Researcher: The target is PTS sugar transporter subunit IIB from Bacillota: MKKIVLLCNQGLSTSVLVKNMREVVERNNLDYLVNAYSVDSAPTTAVDADVILLGPQIRYKQKEIQDLFPEKPVGIIDMAVYGMFDGKKVVIQARELMGV

The starting nanobody, numbered sequentially, is: QVQLQESGGGLVQAGGSLRLSCAASGYTTFDFTDGWYRQAPGKEREFVAAIRRGKPPKYADSVKGRFTISRDNAKNTVYLQMNSLKPEDTAVYYCAAIDSRRYPNLYWGQGTQVTVSS

A model of the two together, with the target as the first chain:
Amino acid sequence: MKKIVLLCNQGLSTSVLVKNMREVVERNNLDYLVNAYSVDSAPTTAVDADVILLGPQIRYKQKEIQDLFPEKPVGIIDMAVYGMFDGKKVVIQARELMGV
Amino acid sequence: QVQLQESGGGLVQAGGSLRLSCAASGYTTFDFTDGWYRQAPGKEREFVAAIRRGKPPKYADSVKGRFTISRDNAKNTVYLQMNSLKPEDTAVYYCAAIDSRRYPNLYWGQGTQVTVSS
């Protein structure tokens, strides 16, 4: 079981993206858990993450999150990918960051 | 369902100490990551401390060296020991918890007021 955590500042857009990612995970029989949280909760909600993905609007938080979790891969979702709710591209990004 | 109840808040003079408790109750035992957050009037809620079994605790820079988070697994209770309190520590303190094994909801307590007088 690999845990993919998305961090955002807010919004319905992230809920749609997470739903699309979960559909990709289910369709491909991947053993992944996908959840999204407000970035302010990251010290609690991202502790067990295997990969952390930041929404494009909180790109400026990348160093802070990486410093909290030096051992974890941290990436930023491309604005076009996020805006299109492209769950497949985000799952691919997560896999690349995890080295699988 | 998981329910979190904070206690131990109150009024204290600057330089003093308080110990907050967060008792968890619910239907089944979970592996939790636990955290403390605070919200001062007119400000956004901010992170204070977090604890996860098998990992070192994490702290906000503003409280490092003064606050200590700990957990009593037998009592399913998380503590926040707050020493060398300052007026800027005045806030409502909330505990938070998440079950790391499922599509976890982040659970919040109702909060406890801490007031530090100068």
């Amino acid at each position: 079981m690999k845990k993919i955590v998305l961090l955002c500042n807010q919004g319905l857009s992230t809920s749609v993206l997470v739903k699309n990612m979960r559909e990709v995970v289910e369709r491909n029989n991947l053993d992944y858990l996908v959840n999204a949280y407000s970035v302010d909760s990251a010290p609690t909600t991202a502790v067990d993450a295997d990969v952390i993905l930041l929404g494009p609007q909180i790109r400026y938080k990348q160093k802070e999150i990486q410093d909290l979790f030096p051992e974890k891969p941290v990436g930023i979702i491309d604005m076009a990918v996020y805006g299109m709710f492209d769950g497949k591209k985000v799952v691919i990004q997560a896999r690349e960051l995890m080295g699988v | 369902q998981v329910q979190l109840q904070e206690s131990g808040g109150g009024l204290v003079q600057a330089g003093g100490s308080l110990r907050l408790s967060c008792a968890a109750s619910g239907y089944t035992t979970f592996d939790f990551t636990d955290g403390w957050y605070r919200q001062a009037p007119g400000k956004e809620r901010e992170f204070v401390a977090a604890i996860r079994r098998g990992k070192p605790p994490k702290y906000a820079d503003s409280v490092k060296g003064r606050f200590t988070i700990s957990r009593d697994n037998a009592k399913n209770t998380v503590y926040l020991q707050m020493n060398s309190l300052k007026p800027e520590d005045t806030a409502v303190y909330y505990c938070a918890a998440i079950d790391s094994r499922r599509y976890p909801n982040l659970y919040w307590g109702q909060g406890t007021q801490v007031t530090v007088s100068s």

Modeller: All structures and binding effects here are computed estimates that experiments would have to confirm.

Researcher: What does R52Q do in the nanobody's CDR2?

Modeller: It is expected to give a weaker binder. R52 rests against target V47 and forms a salt bridge with target D48. Neutral glutamine cannot supply that charge pairing, and no reliable pose emerges.

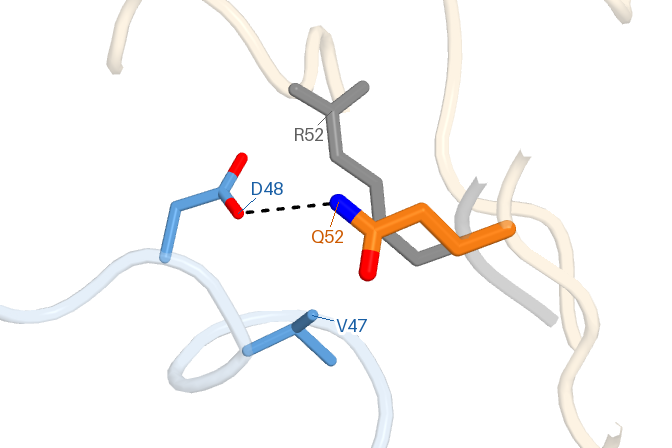
R52Q near target V47 and D48, with the old side chain gray, the new one orange and target residues blue. Each close-up shows one of several predicted models, with close polar atoms joined by dashes; the description keeps to bonds found in a majority of the models.

Researcher: What about A50F+S100D?

Modeller: Expect a much weaker binder, with no dependable placement. A50 in CDR2 touches target P43, while S100 in CDR3 hydrogen-bonds to target D48 and, through its backbone, K3. Phenylalanine may crowd P43, or aspartate may repel D48; their effects cannot be separated.

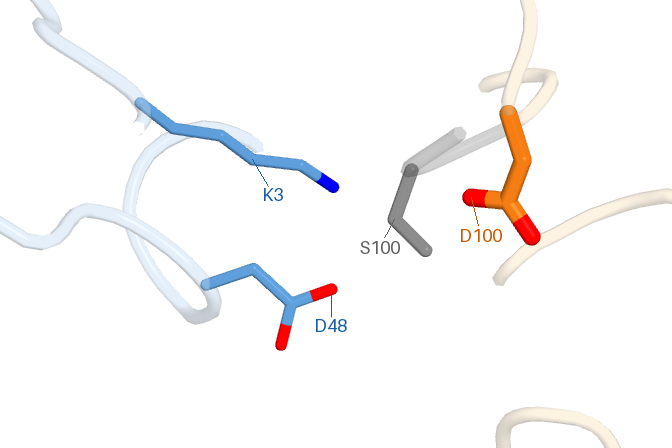
S100D beside target K3 and D48.

Researcher: And Y103D in CDR3?

Modeller: This candidate is expected to be a stronger binder and becomes the parent sequence. The tyrosine only grazes target R22 and N35, and aspartate makes no lasting contact, so the contacts leave the gain unexplained.

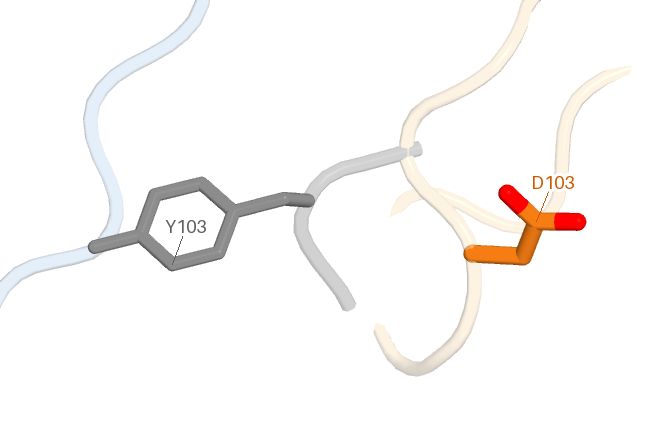
Y103D, with the old binder overlaid on the new pose and no target residue close enough to draw.

Researcher: How does T33G in CDR1 fare?

Modeller: A much weaker binder is expected, without a convincing pose. T33 nestles against target T44 and V47. Glycine has no side chain to fill that space and may also loosen the loop.

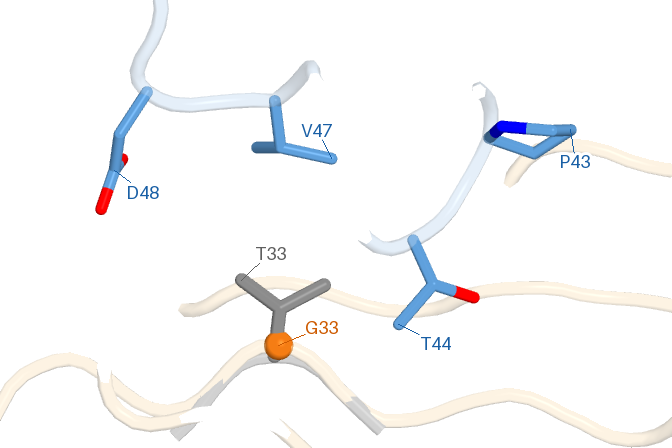
T33G near target P43, T44, V47 and D48.

Researcher: What happens with T33R+K58G?

Modeller: The pair is expected to bind much more weakly, and its position is uncertain. Arginine may be too long and charged for the spot beside target T44 and V47. Glycine removes a CDR2 lysine that hydrogen-bonds to the backbone of target L68 and lies against L68 and F69. Either change could be responsible.

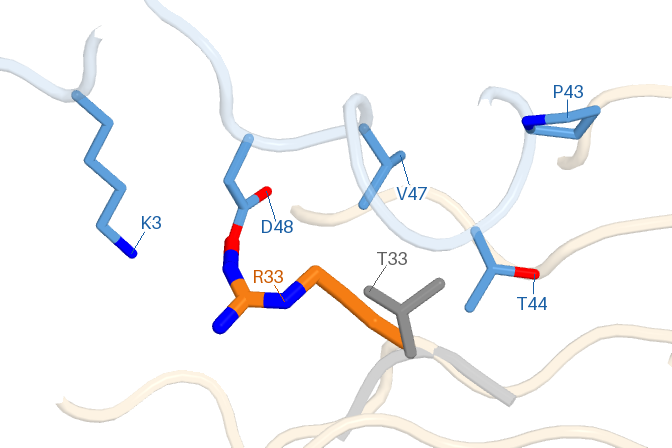
T33R near target K3, P43, T44, V47 and D48.

Researcher: And K58F alone?

Modeller: That is expected to be a weaker binder. Phenylalanine still touches target L68 but loses the backbone hydrogen bond and the F69 contact. Lysine's amino group apparently offers something a nonpolar ring cannot.

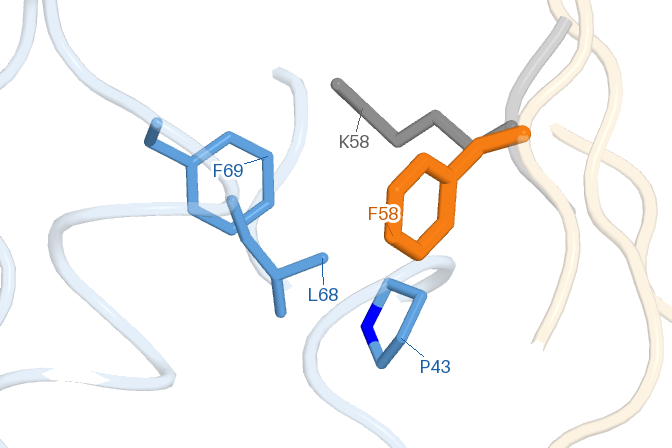
K58F near target P43, L68 and F69.

Researcher: What about K58Y+S100V?

Modeller: The expectation is a weaker binder than the parent sequence. Tyrosine, despite its hydroxyl, keeps only the contact with target L68. Valine leans on target K3 but lacks serine's hydrogen bond to D48. Both losses may contribute.

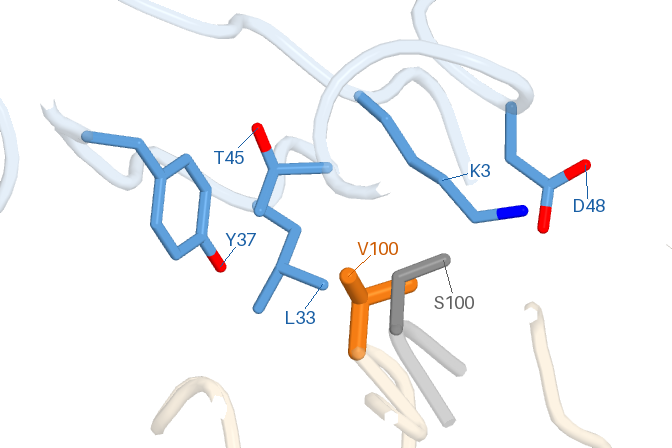
S100V among target K3, L33, Y37, T45 and D48.

Researcher: How does G35D+S100T compare?

Modeller: It is expected to be a far weaker binder, lacking a trustworthy pose. G35 in CDR1 just brushes target T44, and aspartate adds bulk and charge there. Threonine retains a hydroxyl that might reach target D48, but adds a branch. The blame cannot be divided.

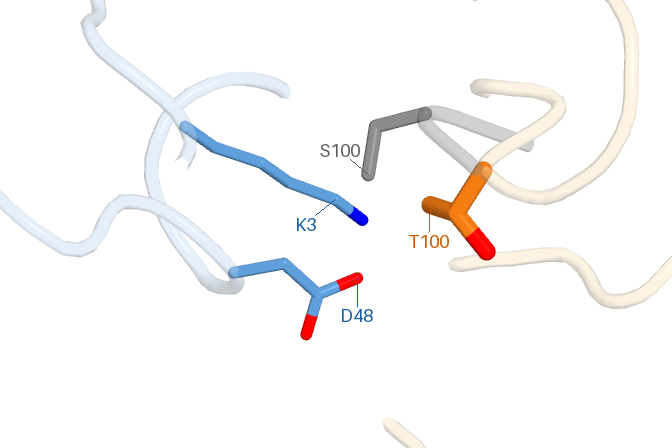
S100T near target K3 and D48, overlaid on the parent's pose.

Researcher: What does R52Q do with D103 present?

Modeller: Here a much weaker binder is expected. Glutamine touches target V47 and hydrogen-bonds to D48, but the salt bridge disappears, as does binder K55's packing against V47. A neutral hydrogen bond seems a poor replacement for the charge pair.

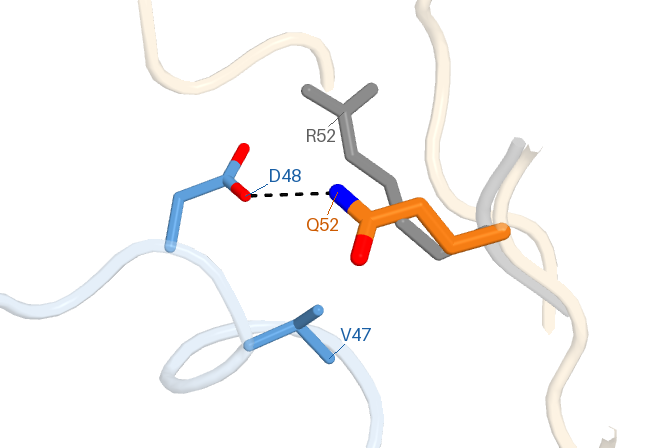
R52Q beside target V47 and D48.

Researcher: And G35E?

Modeller: This change alone is expected to make a much weaker binder, with no settled pose. Glycine's slight contact with target T44 may conceal a tight space that cannot take a long, charged side chain.

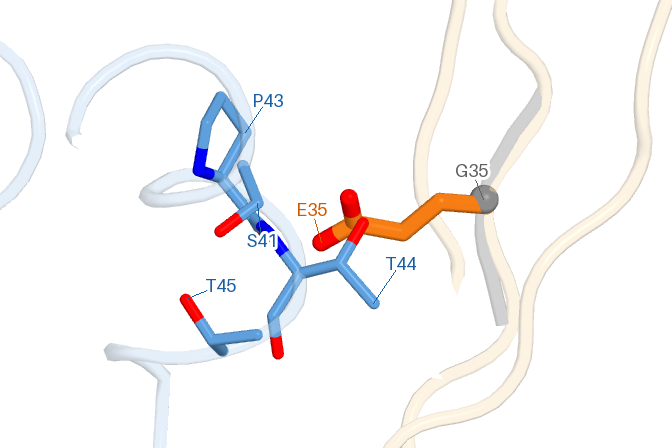
G35E near target S41, P43, T44 and T45, overlaid on the parent's pose.

Researcher: What about D103N+P104G in CDR3?

Modeller: Together they are expected to make a stronger binder, and both carry forward. N103 gains a backbone hydrogen bond to target N35. G104 loses proline's packing there but preserves the backbone bond to target Y37. Binder R101 gains a salt bridge with target D48 and binder L106 reaches target Y37, while binder K58 stops packing against L68. The loop may settle better along the target's strand, though neither change can be credited alone.

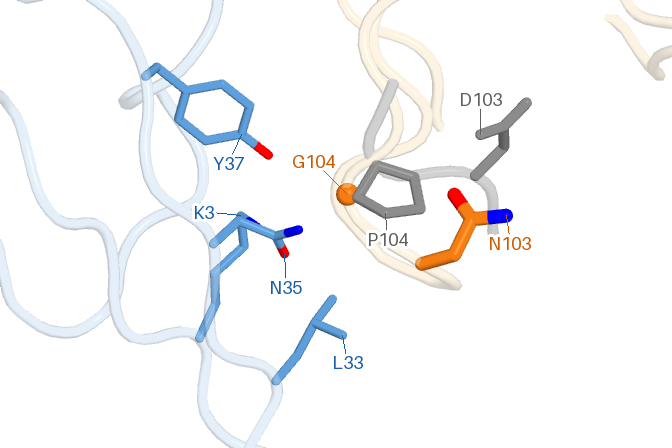
D103N+P104G beside target K3, L33, N35 and Y37.

Researcher: How does R52K+S100Y do?

Modeller: It is expected to be a much weaker binder. Lysine preserves the salt bridge to target D48, but tyrosine gives up serine's hydrogen bond to D48 and its contact with K3. Binder K55 also loses its hold on target V47, and binder R101 its salt bridge. The large ring may disrupt this cluster, although lysine could contribute too.

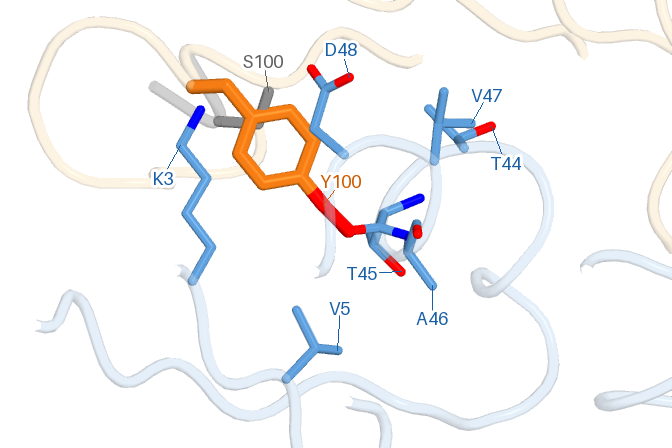
S100Y among target residues including K3, T45, V47 and D48.

Researcher: And G35K?

Modeller: A far weaker binder is expected, and no credible pose appears. Positive charge near target T44 fares poorly just as negative charge does, suggesting too little room or a cost for burying either charge.

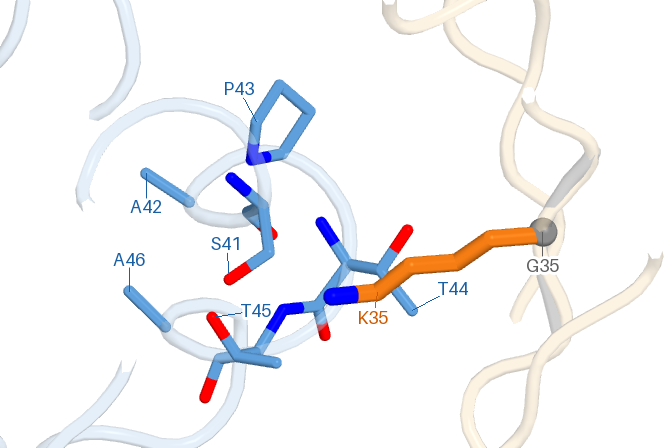
G35K beside target S41 through A46, overlaid on the parent's pose.

Researcher: What about G35D+S100V?

Modeller: This candidate is expected to be a much weaker binder, with its placement unresolved. Aspartate introduces charge by target T44, and valine removes the hydroxyl that bonds to target D48. This fits the other results at 35 without isolating either change.

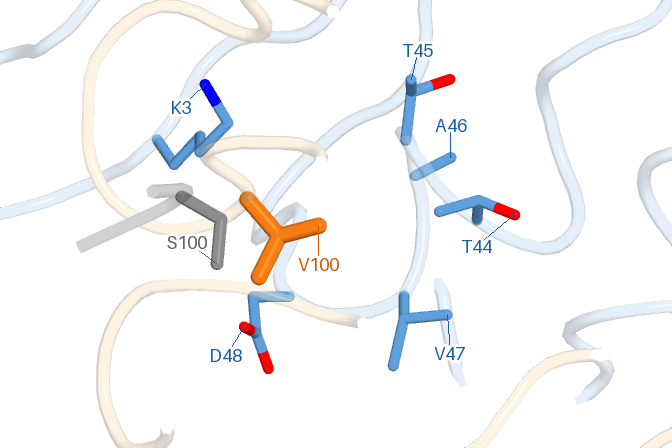
S100V near target K3 and T44 through D48, overlaid on the parent's pose.

Researcher: What does T33V do?

Modeller: It is expected to yield a stronger binder and joins the parent sequence. Valine keeps threonine's contacts with target T44 and V47, although binder K55 loses its packing against V47. Swapping a hydroxyl for a methyl preserves the branched shape and probably suits this partly nonpolar patch better.

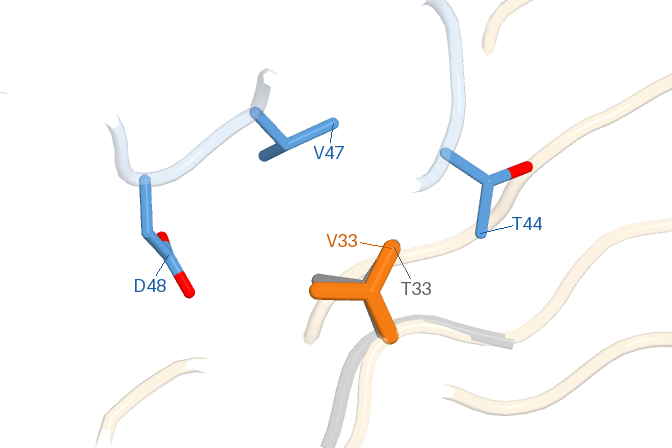
T33V beside target T44, V47 and D48.

Researcher: And I98L+R101Y in CDR3?

Modeller: A stronger binder is expected, so both changes stay. Leucine meets target Y37, T44 and T45, as isoleucine does. Tyrosine trades arginine's salt bridge with target D48 for packing against both K3 and D48. A better fit may outweigh the lost charge pair, but either change could account for the gain.

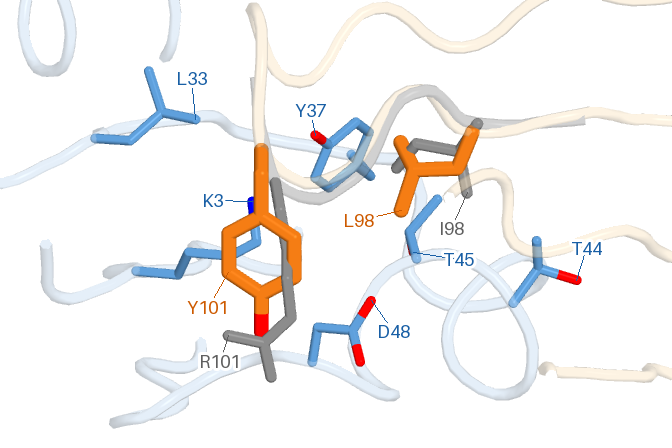
I98L+R101Y among target K3, L33, Y37, T44, T45 and D48.

Researcher: Which candidate is best overall?

Modeller: That one, which differs from the start by T33V+I98L+R101Y+Y103N+P104G. It has a confidently modelled interface and is expected to be a much stronger binder than the starting nanobody.

Its sequence is: QVQLQESGGGLVQAGGSLRLSCAASGYTTFDFVDGWYRQAPGKEREFVAAIRRGKPPKYADSVKGRFTISRDNAKNTVYLQMNSLKPEDTAVYYCAALDSYRNGNLYWGQGTQVTVSS

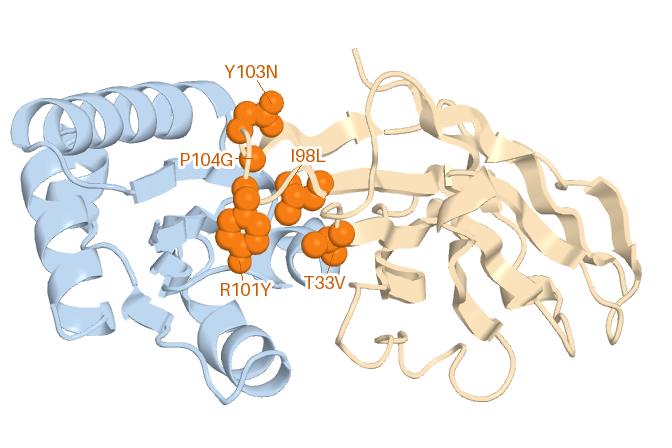
The final complex, with the target pale blue, the binder pale orange and side chains differing from the start as orange spheres.

Researcher: What does this target want from a binder?

Modeller: The predictions favor compact nonpolar packing around target T44, T45 and V47, supplied by binder V33, L98 and L106. At target D48 they favor a positive partner, R52, alongside a small hydrogen-bonding S100, though serine is never changed alone. Y101 covers target K3 and D48, binder residues 103 and 104 make backbone bonds to target N35 and Y37, and lysines 55 and 58 bond to the backbones of target V47 and L68.

The nanobody's framework also contributes, though no candidate varies these residues: its Y37 hydrogen-bonds to target S41 and T44, its R45 pairs with D40, and its F47 rests on P43.

The predictions argue against replacing G35 with charged side chains, stripping the side chain from 33, neutralizing 52 or putting aromatic rings at 58.